Student: What is that lysine on a target helix, with binder side chains gathered around it?

Tutor: It sits at the rim of a hydrophobic patch on the F0F1 ATP synthase delta subunit from Succinimonas, offering a greasy stem and a charged tip. Every structure and binding effect we discuss is computed, not measured.

Student: The target sequence is: MADDLTVARPYARAAFSYADENNALDSWKSYLTALSALIENSGIADKADVMSADDTVKYASDILMEYMDEKQTNFFRLLLENKRLKLVPYILSEYLNYVEAKNNSVCAVVTSARPLTENVLASIKEKIQQKFKVSSVVIKTATDPSLMAGFTVKVKDQVFDASIRTRLNRLIVSLGS

Our starting 63-residue minibinder is: SEKEEKMTDLLGLLALDMQLSGDPSPEYREAAEFWEKNSGKFSPETAEAFKEILLEFEKKIRQ

Computed backbone of the complex, before any changes:
């Protein structure tokens, strides 16, 4: 038993992932909002079975105008081809849920020369939560052998350098073997 | 050694507090106390390097 929300979620995730990677979250919010209104007020989802795909896309594009760039048009075609246009209000709802979850969390990439213990990672998470005033931090770890000691933490475009390698470099080359 | 790795972790967390403009005094105290208790378990060069790093952080904390 799949309800409309469950079927809509993959489409919403795809739209969110693309928009997030391309700094287009507000643009896609506007697009999905306008498209949802079109679907709810025009009957286009019912008419799509009797219209060519190109005519259907042109109809939507003429109404949405500047809200529909190339990728948004491709997304519309995907929904049309799979007969999923009626899901757009649910896709919008799930998209907004993904946006809200992102706004209350951050991703922190912790890079170190050796795996850090869970206790150290938990301390880093807490310090990042306090600094950025978020409820959730997703920790991703990476290894960089050129870091002899300590670690770096990257959040968005900020790097916090907690390495101590400069000071230890003179002494601990032998420790890294 | 396990003690040297722990000291390195403490210094890393202290450095992070300094970068985040949090209150570094509790982390400094913990790192300094660990050094005092365990410096004899480090090689002399490693113990001196850790002490020098702690002194540099102490200077920054005073500022």
């Amino acid at each position: 038993m799949a309800d409309d929300l469950t079927v809509a979620r993959p489409y919403a995730r795809a739209a969110f992932s693309y928009a997030d990677e391309n700094n287009a979250l507000d643009s896609w919010k506007s697009y999905l909002t306008a498209l949802s209104a079109l679907i709810e007020n025009s009957g286009i989802a019912d008419k799509a079975d009797v219209m060519s795909a190109d005519d259907t896309v042109k109809y939507a594009s003429d109404i949405l105008m500047e809200y529909m760039d190339e990728k948004q048009t491709n997304f519309f075609r995907l929904l049309l081809e799979n007969k999923r246009l009626k899901l757009v209000p649910y896709i919008l709802s799930e998209y907004l849920n993904y946006v809200e979850a992102k706004n209350n969390s951050v991703c922190a990439v912790v890079t170190s020369a050796r795996p850090l213990t869970e206790n150290v990672l938990a301390s880093i998470k807490e310090k990042i939560q306090q600094k950025f005033k978020v409820s959730s931090v997703v920790i991703k770890t990476a290894t960089d052998p050129s870091l002899m000691a300590g670690f770096t933490v990257k959040v968005k475009d900020q790097v916090f350098d907690a390495s101590i390698r400069t000071r230890l470099n003179r002494l601990i080359v032998s420790l890294g073997s | 050694s396990e003690k040297e790795e722990k000291m390195t972790d403490l210094l890393g967390l202290l450095a992070l507090d300094m970068q985040l403009s949090g209150d570094p005094s509790p982390e400094y105290r913990e790192a300094a106390e660990f050094w005092e208790k365990n410096s004899g378990k480090f090689s002399p060069e490693t113990a001196e390097a850790f002490k020098e790093i702690l002194l540099e952080f102490e200077k920054k904390i005073r500022q």

How do they meet?

Tutor: The lysine is K127. Target residues here are all numbered above 100, binder residues below. The binder's first helix lays L16 and L20 against the patch, D17 and E27 pair with K127, and the third helix rests near R167 and L171. Each mutant is compared with the template, the best design so far.

Student: With E5R, D17M and L20I, is binding tightened or loosened?

Tutor: Loosened, by the predictions. M17 still touches K127 but cannot form the salt bridge, I20 loses leucine's contact with I128, and R5 brings positive charge near R114. Any of these could contribute.

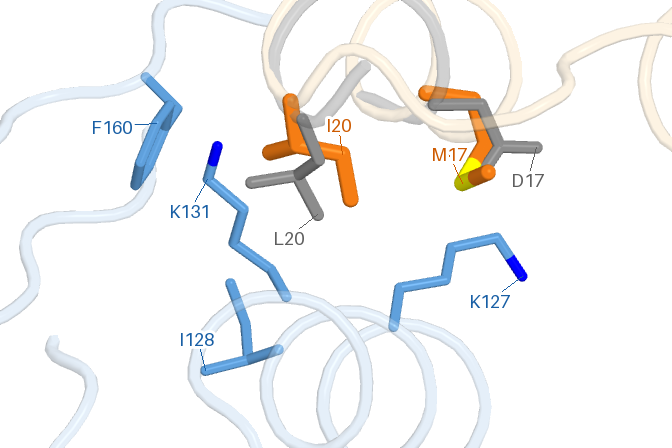
L20I and D17M beside K127, I128, K131 and F160, with old side chains gray, new ones orange and target residues blue. Only one of the repeated predictions is pictured each time, with dashes for its possible hydrogen bonds; the text goes by what most predictions agree on, which may be fewer bonds.

Student: If we swap in L20M and P24A, does the binder hold on any differently?

Tutor: Not really; predicted binding is about the same. Flexible methionine keeps leucine's contacts with K127, I128, K131 and F160. Position 24, in the second helix, has no lasting target contact either way. The template stays.

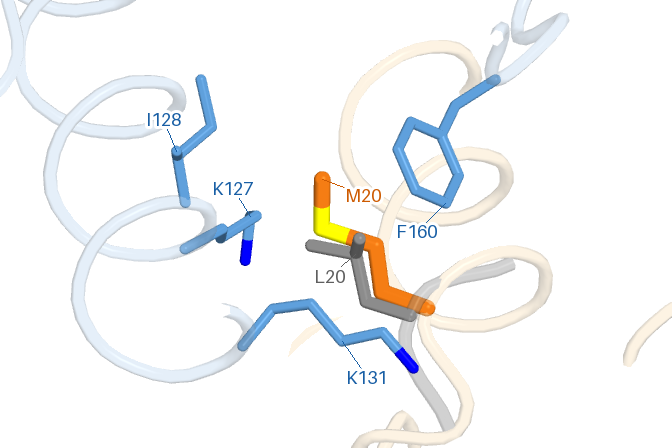
L20M among the target's K127, I128, K131 and F160.

Student: Should I expect T8M, D17Y and E45V to leave binding intact, or change it?

Tutor: Expect a large change for the worse. M8 trades A149 for R165 and L168, and V45 finds I172 and L175. But Y17 gives up the salt bridge, and L13 and L16 lose touch with K127. New contacts elsewhere apparently don't make up for that.

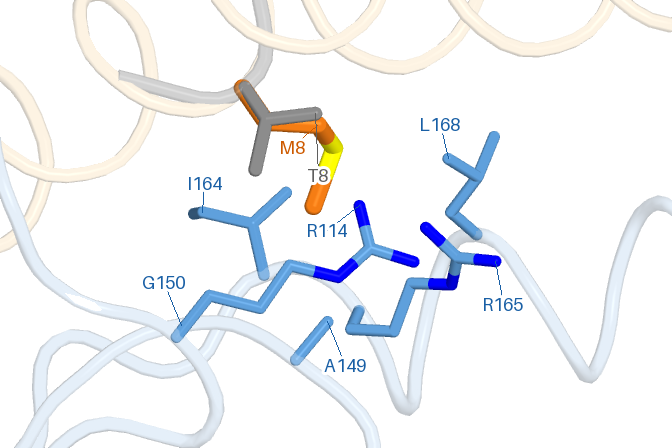
T8M with the target's A149, I164, R165 and L168.

Student: Is the E5S, L13I, D17E mutant an upgrade or a downgrade?

Tutor: Neither; a sideways move in the predictions, so it isn't kept. E17 preserves the salt bridge to K127, and I13 adds V120 and F151 to its contacts. S5 lets go of R114 with no evident net cost.

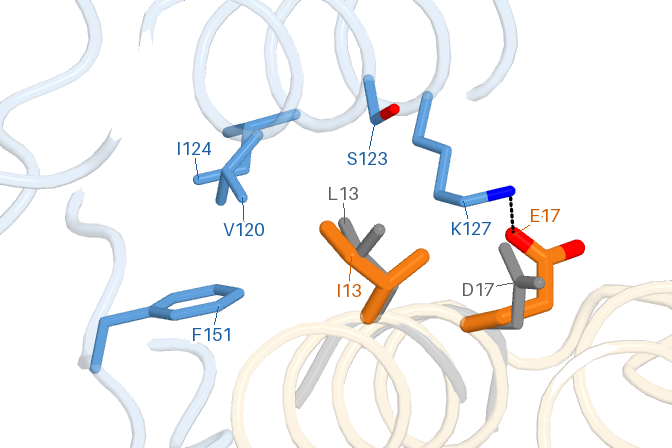
L13I and D17E near V120, S123, K127 and F151.

Student: Is my colleague right that L20W with I53F binds more poorly than the template?

Tutor: Yes, as modelled. W20 reaches F132, but the binder's neighboring Q19 comes away from F160 and D161, perhaps displaced by the bulky ring. In the third helix, F53 loses isoleucine's contact with L168, so the blame may be shared.

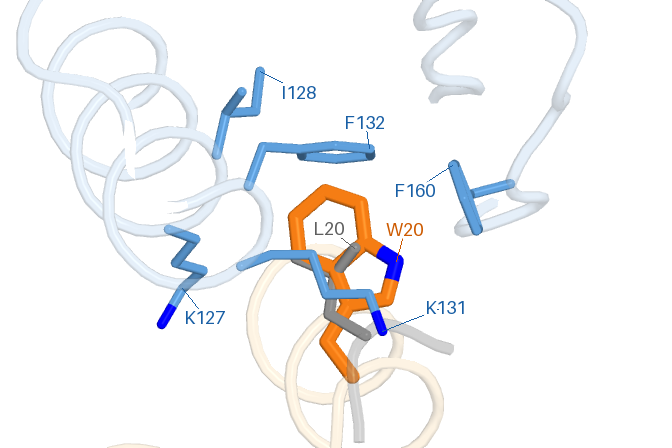
L20W beside K127, I128, K131, F132 and F160.

Student: Do T8F, L20D and E56G leave binding unchanged?

Tutor: No, predicted binding falls sharply, and no reliable bound arrangement emerges. I can only infer why: D20 puts a charge where leucine met I128 and F160, G56 cannot pair with R167, and F8 adds bulk where threonine met A149 and I164.

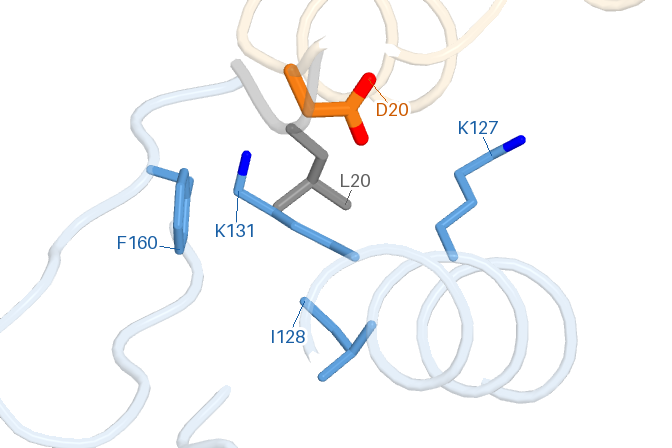
L20D with the target's K127, I128, K131 and F160.

Student: Do L13I, L20I and E52R tighten or loosen binding?

Tutor: They loosen it greatly, by the look of the prediction. I13 adds V120 and was tolerated earlier, while position 52 makes no steady contact. I20 again misses I128, and also loses the backbone hydrogen bond to K131. Branching next to the backbone may suit this position poorly, though that isn't isolated.

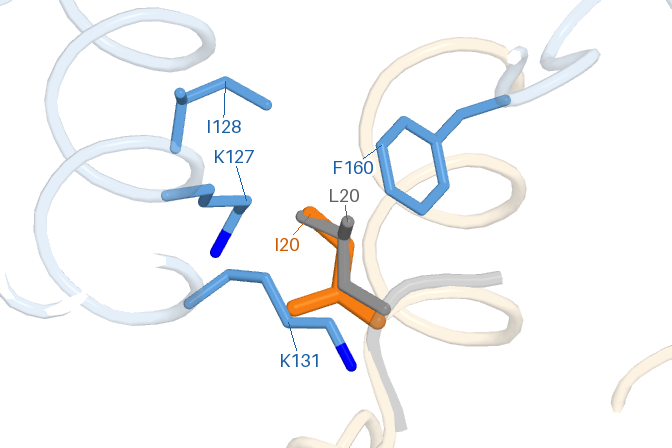
L20I against K127, I128, K131 and F160.

Student: With P24A and E27Q swapped in, does the binder hold on differently?

Tutor: Yes, it is predicted to hold better, and this becomes the template. Q27 replaces a salt bridge to K127 with a hydrogen bond, while A24 stays off the target. The contacts don't explain the gain. Perhaps D17 is acid enough for that lysine, or alanine steadies the second helix, although P24A brought no gain alongside L20M.

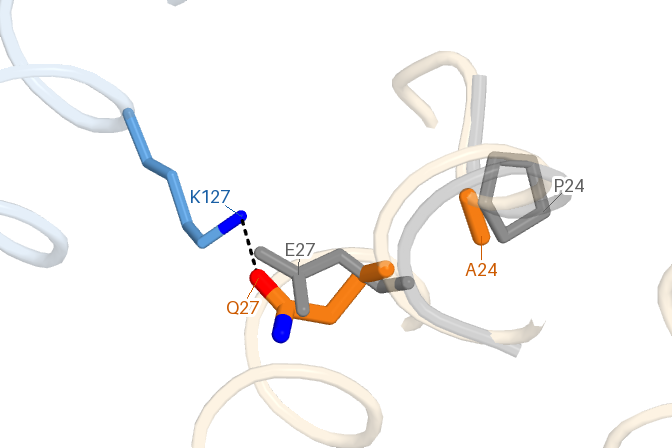
E27Q and P24A, with the target's K127.

Student: Should G12A, Q19A and G22L leave binding intact, or change it?

Tutor: Change it for the better, the predictions say, so all three join the template. A12 rests on F151, which glycine only grazed, and alanine generally favors a helix. L22 reaches from the loop to K127, Q130 and K131. A19 keeps F160 but gives up D161. The credit belongs to the group.

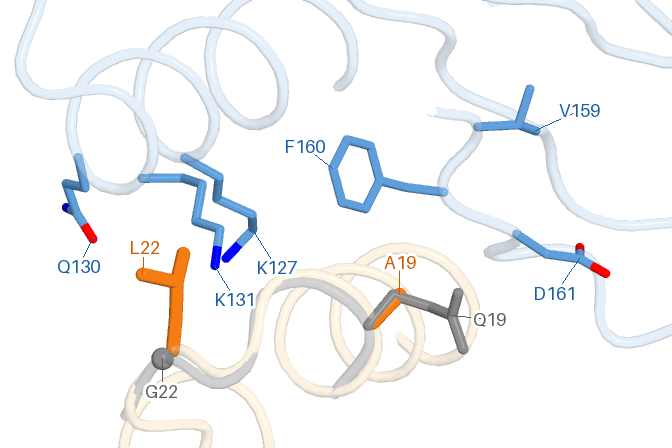
Q19A and G22L near K127, Q130, K131, F160 and D161.

Student: Is E5L with L22N an upgrade or a downgrade?

Tutor: A large predicted downgrade. L5 leans on R114, which E5 only brushes in this template. Short, polar N22 loses Q130 and K131 and scarcely reaches K127. That loss is a suspect, but the pair doesn't establish the cause.

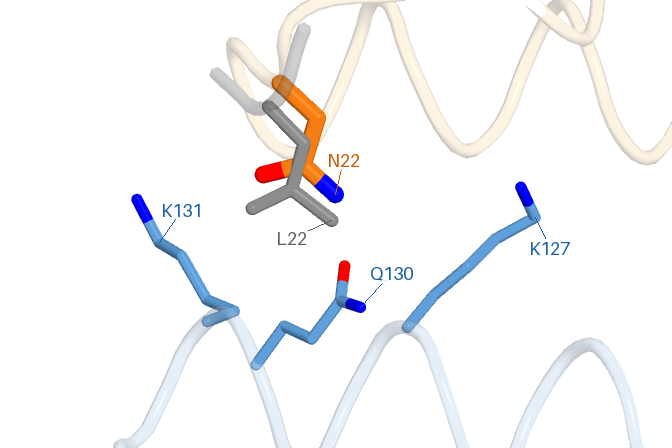
L22N beside the target's K127, Q130 and K131.

Student: My colleague thinks L22F, E45W and A49G weaken binding. Is that true?

Tutor: No, computed binding is comparable, and the template stays. F22 covers the same residues as leucine, and W45 touches L175 as glutamate does in the template. G49 nearly loses L171, and the L16 contact with V153 and the L20 contact with I128 lapse, so missing I128 isn't always costly.

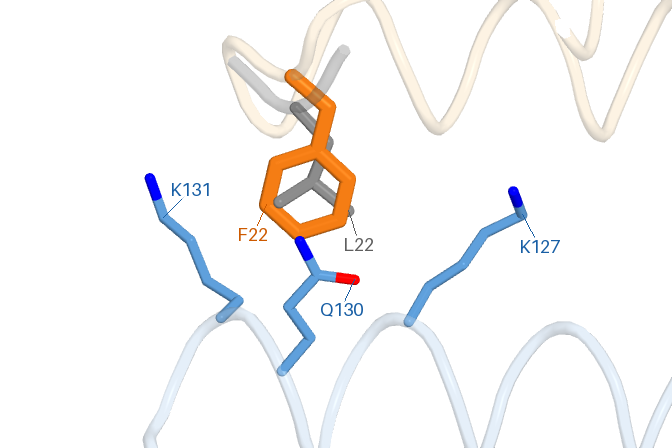
L22F against K127, Q130 and K131.

Student: Do A19E, L22G and S25R leave binding unchanged?

Tutor: Yes, essentially unchanged in the prediction. G22 abandons the loop's contacts, E19 gains packing and a backbone hydrogen bond at D161, and R25 stays clear of the target. The effects may cancel, or L22 may be dispensable. Either way, lost packing alone is a doubtful explanation for the N22 mutant.

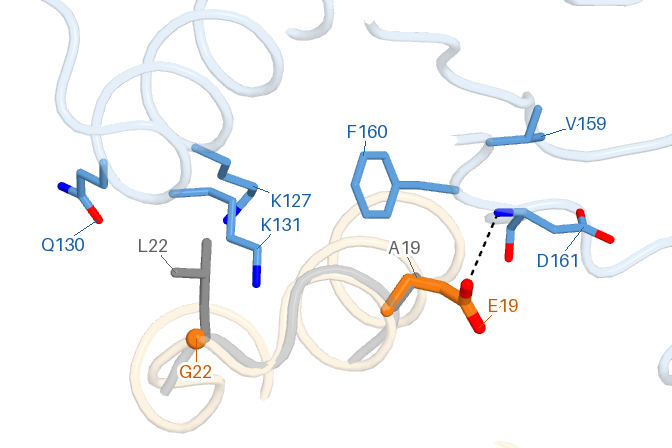
A19E and L22G near K127, Q130, K131, F160 and D161.

Student: With E5R and K41S, is binding tightened or loosened?

Tutor: Seemingly neither, as computed. R5 sits near the like-charged R114 but hydrogen-bonds to the backbone of P115, and position 41 is off the interface. This suggests that the earlier mutant containing E5R suffered more from D17M or L20I, although its template differed.

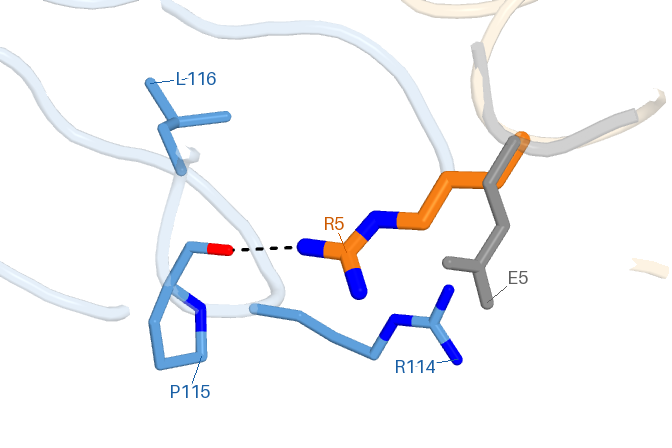
E5R beside the target's R114, P115 and L116.

Student: If we swap in A12I and L13T, does the grip differ?

Tutor: Yes, the predicted grip is much weaker. I12 still meets F151, but the shorter T13 loses S123 and F151. The binder shifts, separating L16 from V153, Q27 from K127 and A49 from L171. Crowding at 12 and lost packing at 13 are both plausible causes.

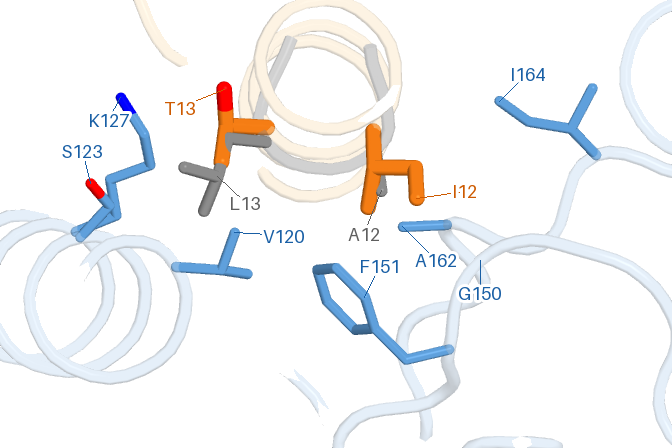
L13T and A12I near S123, K127 and F151.

Student: Should I expect Q27M, Y28W and K59R to preserve binding, or change it?

Tutor: Expect it to stay intact, with the template retained. M27 loses the hydrogen bond and only skims K127, so that bond appears inessential. Positions 28 and 59 make no regular target contact before or after.

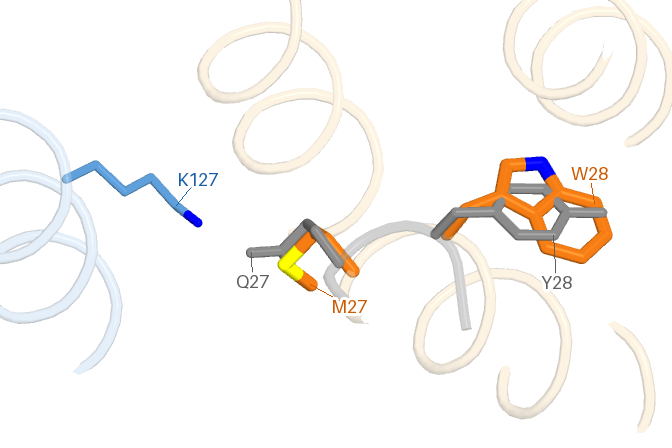
Q27M and Y28W, with the target's K127.

Student: Is A12Y with A15S an upgrade or a downgrade?

Tutor: A predicted downgrade, despite added contacts. Y12 spreads over A149, G150, F151 and L168 and hydrogen-bonds to the G150 backbone. S15 keeps A162 and bonds to the S163 backbone. However, L13 loses F151. The ring may crowd its neighbor, and burying polar groups costs them their bonds to water.

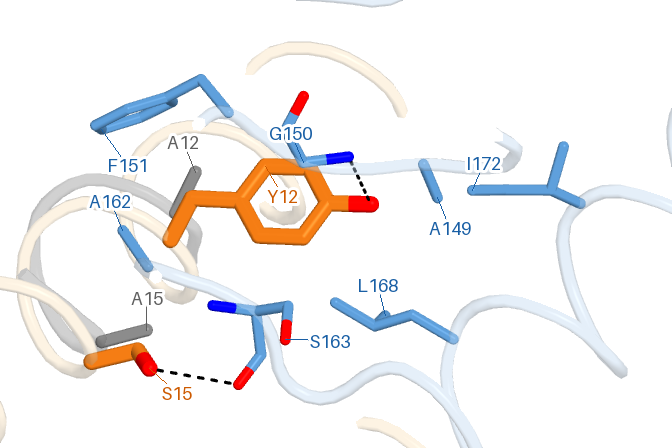
A12Y and A15S near A149, G150, F151, A162, S163 and L168.

Student: Is my colleague right that A12G, E52K and F57P make a poorer binder?

Tutor: Yes, according to the predictions. G12 only grazes F151 and A162. K52 still touches L171, but A49 no longer does, and P57 loses a faint contact with R167. Proline may also distort the third helix, so this doesn't prove the value of A12.

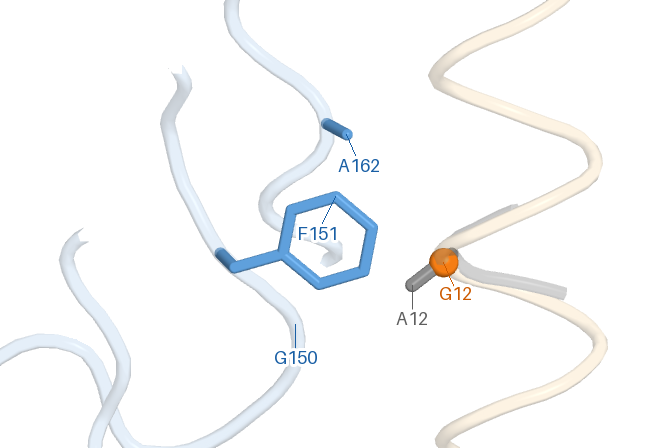
A12G beside the target's G150, F151 and A162.

Student: Do A19S, I53T and E56M leave binding unchanged?

Tutor: Yes, predicted binding is about level. S19 keeps F160 and hydrogen-bonds to the D161 backbone. T53 still touches R167, and M56 lies against it in place of a salt bridge. The binder's E52 gains a salt bridge to R170, which may compensate.

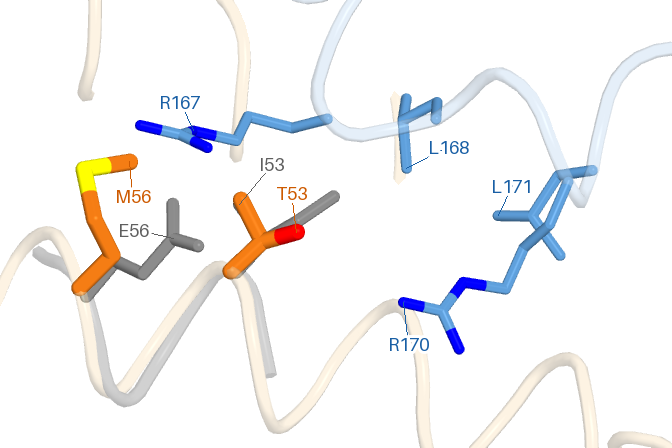
I53T and E56M near R167, L168, R170 and L171.

Student: With L13Y, L20T and E45F, is binding tightened or loosened?

Tutor: Greatly loosened in the prediction, with no dependable placement of the binder. Y13 may be too large beside S123 and F151, and T20 too short and polar for I128 and F160. F45, where glutamate met L175, is less suspect because tryptophan was tolerated there.

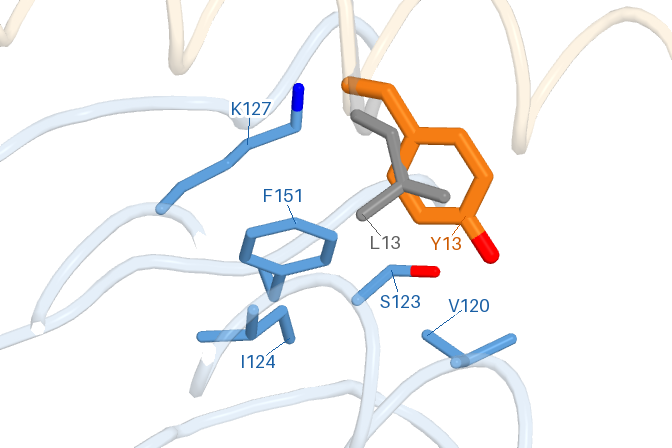
L13Y with V120, S123, I124, K127 and F151.

Student: Which design comes out best overall?

Tutor: The template carrying G12A, Q19A, G22L, P24A and E27Q. It is predicted to bind far better than the start, with a confidently modelled interface.

Its sequence is: SEKEEKMTDLLALLALDMALSLDASPQYREAAEFWEKNSGKFSPETAEAFKEILLEFEKKIRQ

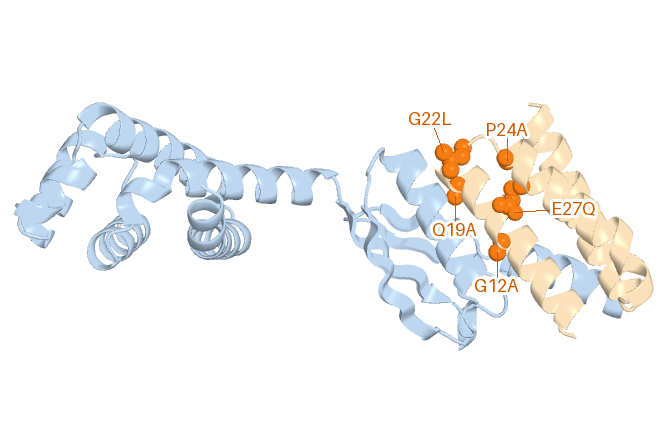
The whole final complex, with the target pale blue, the binder pale orange and side chains that differ from the start as orange spheres.

Student: So what does this target want from a binder?

Tutor: The predictions favor a first helix with hydrophobic side chains that fit. L16 lies against I124, K127, F151, V153 and A162, though no mutant tests it. Position 20 suits leucine or methionine, position 13 leucine or isoleucine, and position 12 alanine against F151. They favor an acid at 17 to pair with K127, while 27 can be neutral. Leucine or phenylalanine at 22 covers the stems of K127 and K131, but appears optional. Position 19 and the third helix's contacts with R167, L171 and L175 are more forgiving.

Since the mutations come in groups, the warnings are inferences. The predictions argue against isoleucine, tryptophan or short polar residues at 20, bulk at 8 or 12, threonine or tyrosine at 13, losing the acid at 17, and proline in the third helix. They also leave the pairing of L5 with N22 best avoided. Above all, they favor preserving the fit around K127, F151 and F160 over simply adding contacts.